# Mutating a nanobody against the antidote protein HigA

Target, a HigA family addiction module antidote protein from Pseudomonadota: MHMHNPAHPGEILKDWLDDLDQTIAGFADRIDVSRTTMSKIINGHSRVTADVDLRLAAALGTTEGYWLRIQTQRDLWEAKQQARPNIQRLALAA

Binder, the starting nanobody: QVQLVESGGGLVQAGGSLRLSCAASGSTSSIMTMGWYRQAPGKERELVAAISRKGRPTYYADSVKGRFTISRDNAKNTVYLQMNSLKPEDTAVYYCAARPFTSLDLYWGQGTQVTVSS

Predicted structure:
């Protein structure tokens, strides 16, 4: 299924933290990530790394890779909004 | 397992109103966010409105701001979309969706048709 403008992981994370009554700073401290890094992730200025995904999984109970998948879906959608070159498929042997 | 059942769709004249309902059942304790998506023929599915577990609206598409209101009745595990001042451009299948923290995929309802005639 193709989604229009899928959410950035930072947007979803911010919504969850608000619902859990967590400040960005307080949550950053909880998962031992700098407050600057956490703020950049939430505002879409930094990517979620595998290390951060695992820290989020520990704190929130998400499946490992949860945030990385959201990020990948957004990245692919953004790339598809631009002109794409015509790339010939390789002939793959069975 | 979470099941989502939408209701409330139908045919309405432009300027009219409809209220969509989405009843959730099953393992609903894993759900963090619920929302409404819509898909018109030949278009990608787009998010229309979303609501947090505590009942705080967290998103409205620009095209529906001021006309649509998402709300939640936690006692009934039901999410609503009040659609006012409907326009022909709002014609679509509307899908209820739930975002769990325990699964990489969203849960989806089967959809309900909304048709706005001029």
């Amino acid at each position: 299924m193709h989604m229009h403008n899928p959410a950035h992981p930072g947007e979803i994370l911010k919504d969850w933290l608000d619902d859990l009554d967590q400040t960005i700073a307080g949550f950053a401290d909880r998962i031992d990530v700098s407050r600057t890094t956490m703020s950049k992730i939430i505002n879409g200025h930094s990517r979620v790394t595998a290390d951060v995904d695992l820290r989020l999984a520990a704190a929130l109970g998400t499946t490992e890779g949860y945030w990385l998948r959201i990020q990948t879906q957004r990245d692919l959608w953004e790339a598809k909004q631009q002109a794409r070159p015509n790339i010939q498929r390789l002939a793959l042997a069975a | 397992q979470v099941q989502l059942v939408e209701s409330g769709g139908g045919l309405v004249q432009a300027g009219g109103s409809l209220r969509l309902s989405c009843a959730a059942s099953g393992s609903t304790s894993s759900i963090m966010t619920m929302g409404w998506y819509r898909q018109a023929p030949g278009k990608e599915r787009e998010l229309v409105a979303a609501i947090s577990r505590k009942g705080r609206p967290t998103y409205y598409a620009d095209s529906v701001k001021g006309r649509f209101t998402i709300s939640r009745d936690n006692a009934k595990n039901t999410v609503y979309l009040q659609m006012n001042s409907l326009k022909p451009e709002d014609t679509a299948v509307y899908y209820c969706a739930a975002r769990p923290f325990t699964s990489l995929d969203l849960y989806w309802g089967q959809g309900t048709q909304v048709t706005v005639s001029s």

Every structure and binding outcome here is predicted by computation rather than measured. Residues are numbered sequentially along each chain, not by an antibody scheme.

## The site

One target helix presents hydrophobic Ile12 and Trp16 beside acidic Asp15, Asp18 and Asp19, with Asp21 in the following loop. Another helical stretch carries Tyr66 and Arg69, just after a loop containing Gly61 and Thr63.

Of the nanobody's three binding loops, CDR1 meets Trp16, CDR2 faces the aspartates, and CDR3 reaches from Ile12 and Trp16 across to Arg69. Its framework holds the target's N-terminal tail, Met1 to His4.

Each design is made from, and compared with, the best so far, called the working design. At first this is the starting nanobody.

## Pro100→Trp and Leu104→Asn

In CDR3, the backbone of Pro100 hydrogen-bonds to target Tyr66, while Leu104 rests against target Thr63, Tyr66 and Arg69. Compared with the working design, these mutations produce looser predicted binding and are dropped.

The variant cannot be placed reliably, so its contacts are unknown. Losing proline's rigidity or leucine's hydrophobic surface could each be responsible.

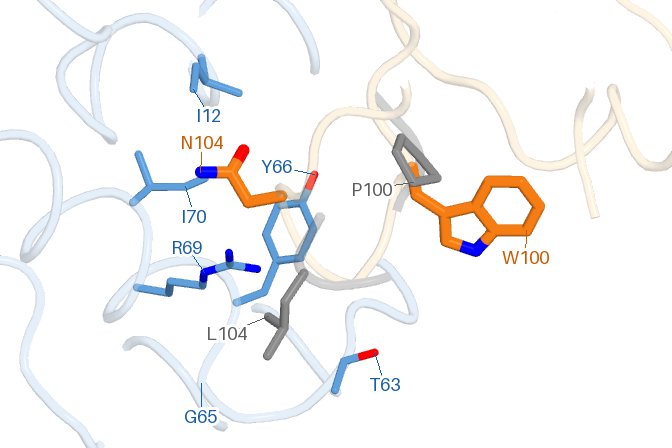
Pro100→Trp and Leu104→Asn, overlaid on the earlier pose near target Thr63, Tyr66 and Arg69, with old side chains gray, new ones orange and target residues blue. These views use one predicted model apiece and draw its polar contacts as dashes; the text counts only contacts that most of the models share.

## Arg53→Ala and Phe101→Pro

Arg53 in CDR2 only grazes target Asp19, whereas Phe101 in CDR3 lies against target Trp16 and Gly61. For this variant, predicted affinity falls sharply, and the working design stands.

No dependable structure emerges. Proline removes an aromatic ring and constrains the backbone, a plausible cause, although alanine also takes a positive charge away from an acidic patch.

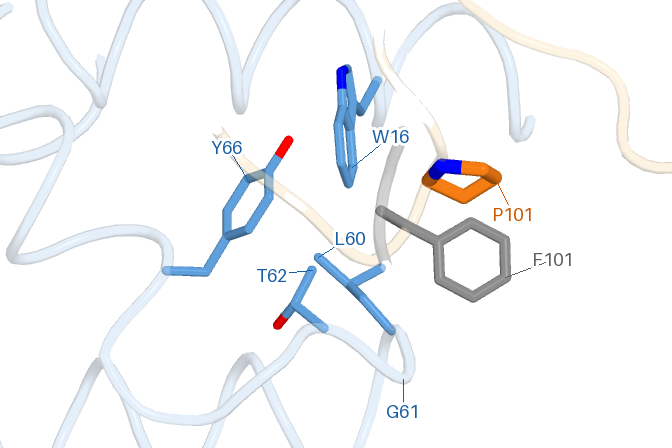
Phe101→Pro, overlaid on the earlier pose near target Trp16 and Gly61.

## Arg53→Trp and Asp105→Asn

Binder Arg53 sits at the edge of target Asp19, and Asp105 in CDR3 forms a salt bridge with target Arg69. Once both mutations are in the sequence, affinity is expected to be lower, so neither is kept.

The binding geometry is uncertain. Each mutation removes a charge opposite to that of its target neighbor, which may weaken electrostatic attraction.

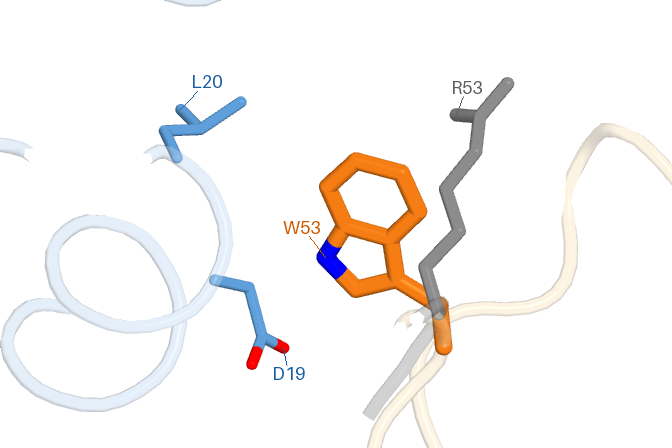
Arg53→Trp beside target Asp19 and Leu20.

## Met32→Lys

Met32 in CDR1 leans on target Trp16. The computed result is much weaker binding, and methionine stays.

There is no trustworthy pose, but this time the loss belongs to a single mutation. Both side chains are long and flexible, so the likely problem is placing a charge, which prefers water, where nonpolar methionine covers the tryptophan ring.

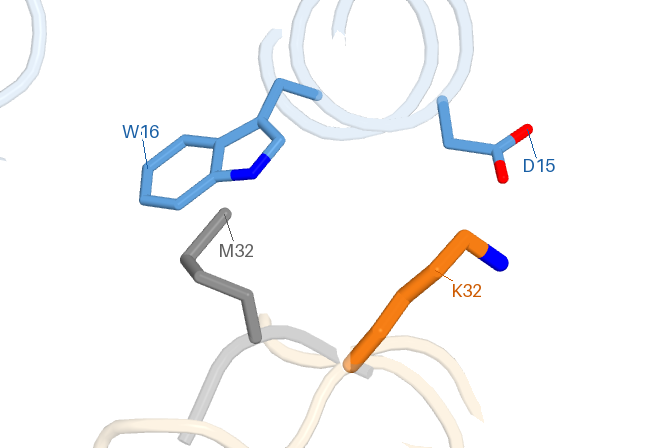
Met32→Lys beside target Asp15 and Trp16.

## Phe101→Tyr and Thr102→Leu

In CDR3, Phe101 contacts target Trp16 and Gly61, and the Thr102 backbone hydrogen-bonds to target Thr63. The pair produces looser predicted binding than the working design and is set aside.

The new contacts are unresolved. Tyrosine's hydroxyl may fit poorly near Gly61, or leucine may shift the loop, since even a backbone bond can depend on the side chain attached.

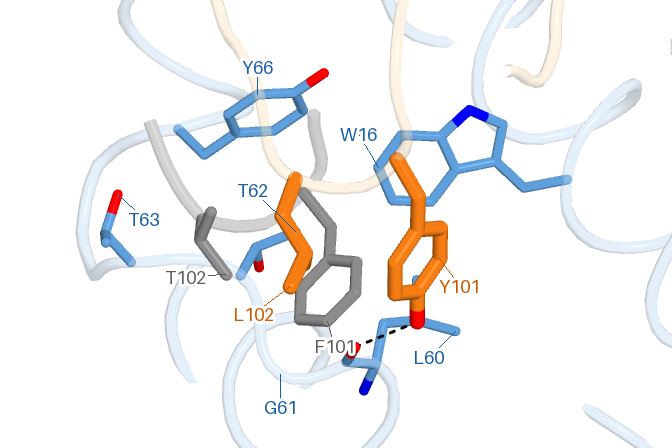
Phe101→Tyr and Thr102→Leu with target Trp16, Gly61 and Thr63.

## Met32→Tyr and Arg99→Phe

Binder Met32 and CDR3's Arg99 both touch target Trp16, and Arg99 also reaches target Ile12. For this variant, modelled affinity falls, leaving the working design in place.

No reliable pose shows why. Aromatic rings might seem to suit a hydrophobic patch, but rigid rings may follow its shape less well than flexible chains do.

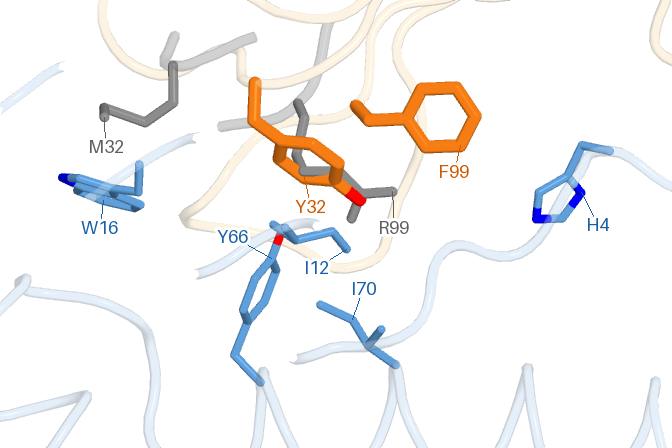
Met32→Tyr and Arg99→Phe around target Ile12 and Trp16.

## Met32→Phe and Arg99→Ala

The same binder residues change, Met32 on target Trp16 and Arg99 on target Ile12 and Trp16. With these replacements, affinity is predicted to be lower, and both are discarded.

Again the placement is uncertain. Alanine lacks the long hydrocarbon stem that lets arginine pack, and phenylalanine may fit poorly at position 32, but the effects cannot be separated.

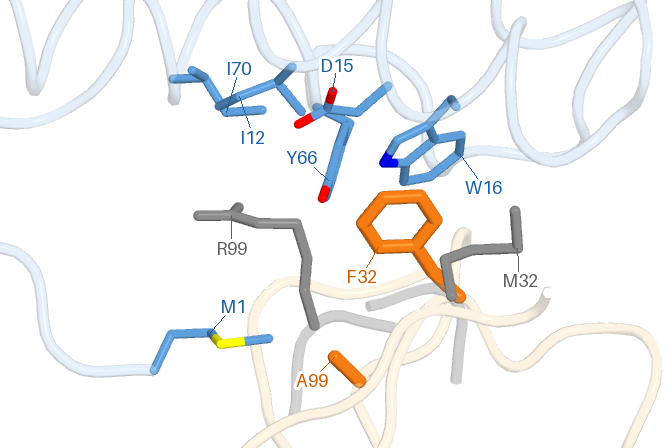
Met32→Phe and Arg99→Ala near target Ile12, Asp15 and Trp16.

## Leu104→Val

Leu104 in CDR3 contacts target Thr63, Tyr66 and Arg69. Computation gives tighter binding for valine, and this becomes the working design.

Val104 keeps Tyr66 and Arg69 but leaves Thr63. Elsewhere, binder Leu106 gains contact with target Met3, while binder Thr102 loses its backbone hydrogen bond to Thr63. Valine may let CDR3 settle more favorably overall, though this exchange of contacts does not clearly explain the gain.

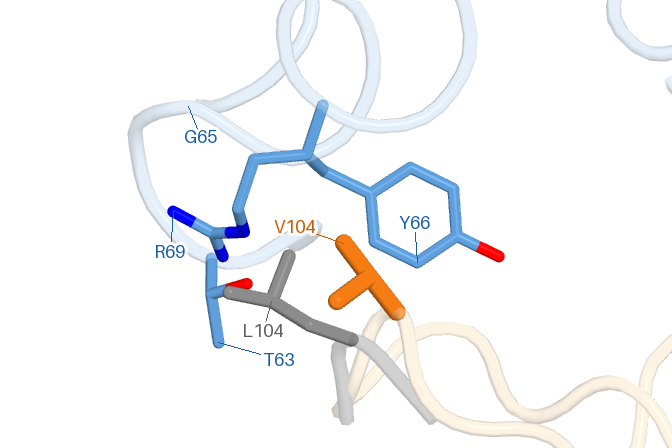
Leu104→Val against target Thr63, Tyr66 and Arg69.

## Arg53→Lys and Ser103→Glu

In the working design, the backbone of Arg53 hydrogen-bonds to target Asp19, and Ser103 in CDR3 brushes target Tyr66. Together the mutations produce tighter predicted binding, and both are carried forward.

Lys53 retains the backbone bond and the positive charge, while Glu103 only skims target Thr63 and Tyr66. Binder Arg56 gains a hydrogen bond to the backbone of target Asp15. Better seating of CDR2 is a possible reason, but neither mutation can be credited alone.

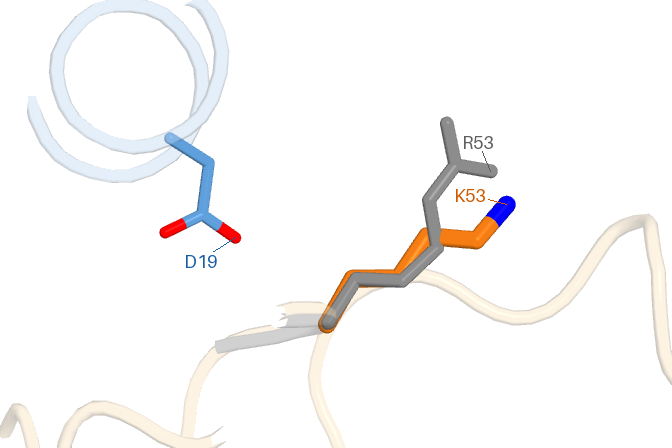
Arg53→Lys beside target Asp19.

## Pro100→Leu and Val104→Tyr

Binder Pro100 bonds through its backbone to target Tyr66, and Val104 sits on target Tyr66 and Arg69. For this variant, predicted affinity stays about level, so the working design is unchanged.

Leu100 makes the same backbone bond, and Tyr104 covers the same residues. Both positions appear to allow some variety while those contacts survive, although opposing effects could be cancelling.

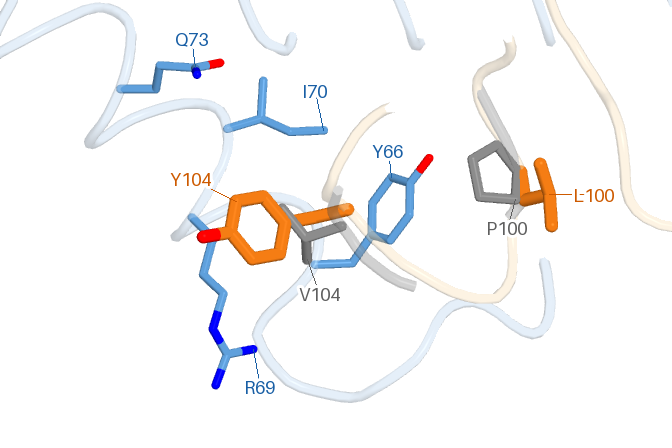
Pro100→Leu and Val104→Tyr near target Tyr66, Arg69 and Ile70.

## Arg99→Glu and Phe101→Pro

Binder Arg99 now rests on target Ile12, with Phe101 against target Trp16 and Gly61. Once these mutations are made, affinity is expected to be far lower, and neither is retained.

The complex cannot be modelled with confidence. Both designs containing Pro101 fare very poorly, which points to the lost ring or an altered backbone, but each includes another mutation, here a charge reversal.

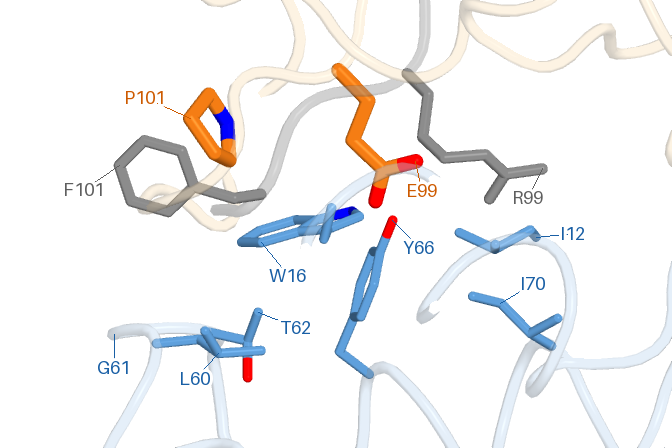
Arg99→Glu and Phe101→Pro with target Ile12, Trp16 and Gly61.

## Ser52→Ile and Glu103→Arg

Ser52 in CDR2 hydrogen-bonds to target Asp19, and binder Glu103 has only glancing contact with target Thr63 and Tyr66. Computed binding is tighter, and both mutations join the working design.

Ile52 lies across target Asp15, Asp18 and Asp19, while Arg103 remains peripheral. Binder Thr33 gains a hydrogen bond to target Trp16, and binder Lys54 moves a hydrogen bond from the backbone of Asp19 to that of Asp18. Binder Arg56 switches its salt bridge from Asp19 to Asp18 and releases the Asp15 backbone.

Even acidic residues offer carbon surface, and isoleucine may exploit it. Reversing the charge at position 103 could also help, so the gain belongs to the pair.

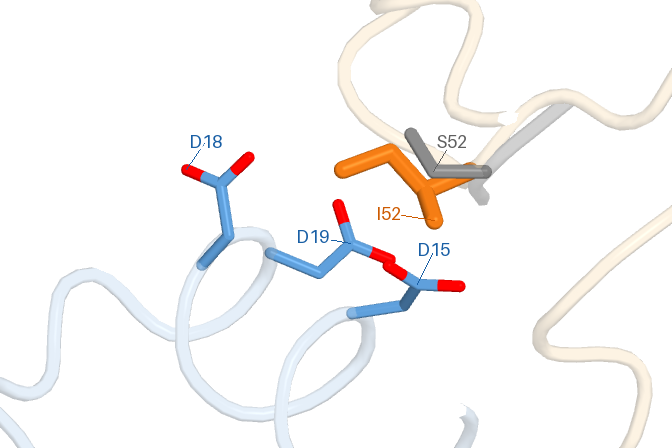
Ser52→Ile against target Asp15, Asp18 and Asp19.

## Lys53→Glu

Binder Lys53 lies against target Asp19 and hydrogen-bonds to it through the backbone. Glutamate produces much looser predicted binding than the working design, so lysine stays.

Although no reliable structure is available, repulsion is the natural inference. Glutamate could offer the same backbone bond, but it brings negative charge toward a cluster of aspartates.

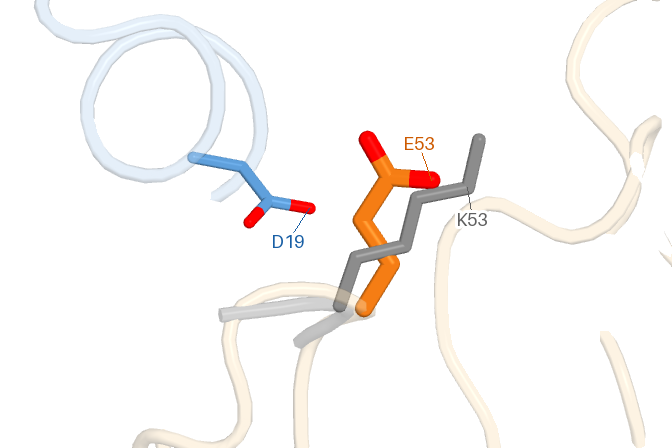
Lys53→Glu, overlaid on the earlier pose beside target Asp19.

## Thr58→Tyr and Phe101→Leu

Thr58 in CDR2 touches target Asp15, and binder Phe101 meets target Trp16 and Gly61. For this variant, predicted affinity drops steeply, and the pair is rejected.

Its contacts cannot be assigned. Leucine is hydrophobic but may be a poor substitute for a flat ring against Trp16; alternatively, tyrosine may crowd Asp15.

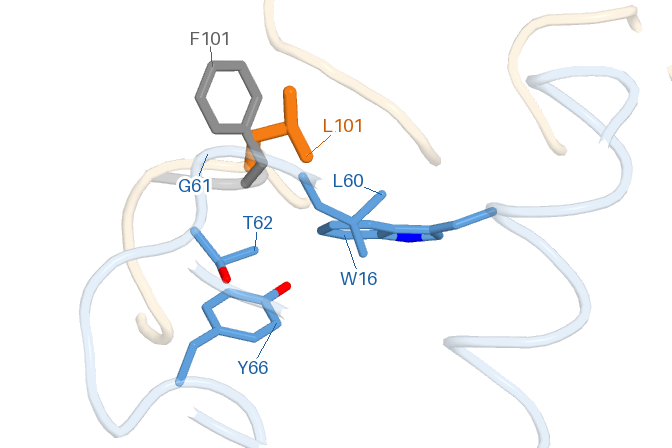
Phe101→Leu near target Trp16, Leu60 and Gly61.

## Leu106→Met

Leu106 in CDR3 now makes only marginal contact with target Met3. With methionine in the sequence, affinity is expected to be essentially unchanged, and the working design keeps leucine.

Met106 does sit more fully against Met3. The added contact may be too minor to matter, or be offset by the cost of ordering a more flexible side chain.

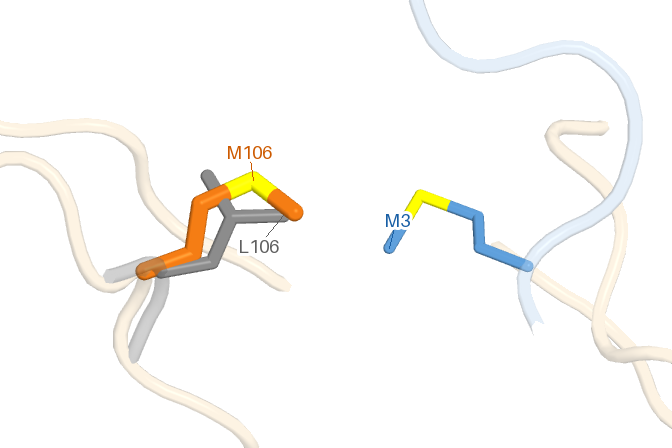
Leu106→Met beside target Met3.

## Met32→Tyr and Ile52→Leu

Binder Met32 covers target Trp16, and Ile52 spans target Asp15, Asp18 and Asp19. The computed outcome is far weaker binding, so neither mutation is adopted.

Tyr32 keeps Trp16 and adds packing and a hydrogen bond with Asp19, but Leu52 loses Asp18. Binder Lys53 loses its backbone bond to Asp19, and the Lys54 hydrogen bond returns from the backbone of Asp18 to that of Asp19. Either mutation may displace CDR2, at a cost the new contacts do not repay.

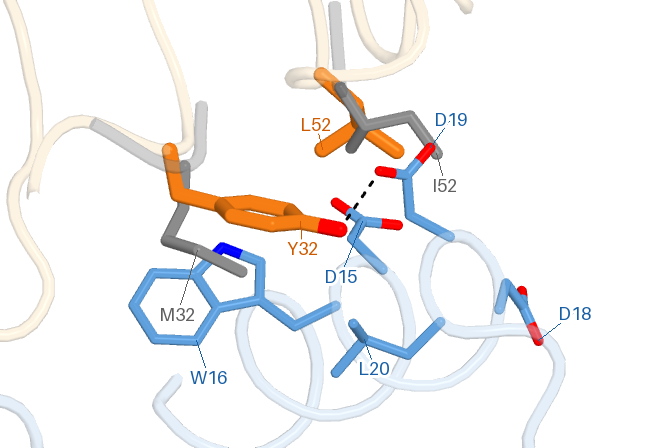
Met32→Tyr and Ile52→Leu along target Asp15, Trp16, Asp18 and Asp19.

## Ile52→Arg and Thr102→Tyr

Binder Ile52 rests on target Asp15, Asp18 and Asp19, while Thr102 just reaches target Thr63. These mutations produce much looser predicted binding, and the working design stands.

No convincing pose results. Arginine's charge should suit the aspartates, but it may be too long for this position, or tyrosine may disturb CDR3.

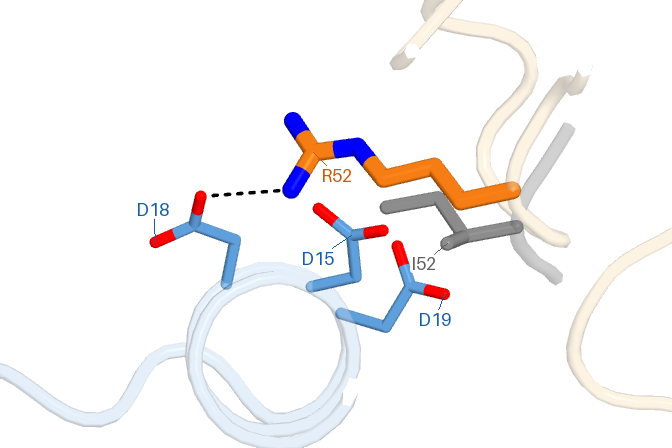
Ile52→Arg beside target Asp15, Asp18 and Asp19.

## The final design

The best design overall is: QVQLVESGGGLVQAGGSLRLSCAASGSTSSIMTMGWYRQAPGKERELVAAIIKKGRPTYYADSVKGRFTISRDNAKNTVYLQMNSLKPEDTAVYYCAARPFTRVDLYWGQGTQVTVSS

It differs from the start by Ser52→Ile, Arg53→Lys, Ser103→Arg (by way of glutamate) and Leu104→Val. It is predicted to bind far more tightly than the starting nanobody, and its interface is modelled with confidence.

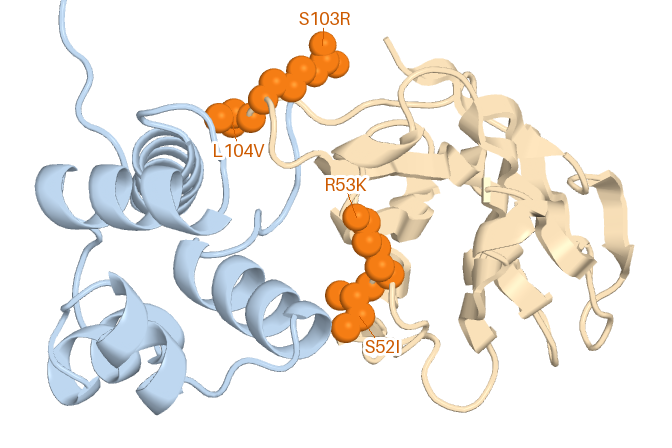
The whole final complex, with the target pale blue, the binder pale orange and side chains that differ from the start as orange spheres.

## What this target wants from a binder

At the target's aspartates, the predictions favor a positively charged, closely fitted CDR2. Binder Lys53 contacts Asp19, Lys54 forms salt bridges with Asp18 and Asp21, and Arg56 pairs with Asp18, while Ile52 and Thr58 supply packing. Glutamate at 53 is strongly disfavored, as are the paired mutations that put leucine or arginine at 52.

Around target Ile12 and Trp16, they favor flexible, nonpolar Met32, long Arg99 and aromatic Phe101, with a hydrogen bond from Thr33. Every design replacing binder residue 32, 99 or 101 has weaker predicted binding, although only Met32→Lys is tested alone. Avoid lysine at 32, and be wary of rings there or proline at 101.

At target Tyr66 and Arg69, they favor a backbone hydrogen bond from binder position 100 and a side chain that packs at 104, where valine outperforms leucine. Position 103 accommodates either charge, and 106 takes leucine or methionine. Framework residues Tyr37, Glu44, Arg45 and Trp108 hold the target's tail in the model, but their preferences remain untested.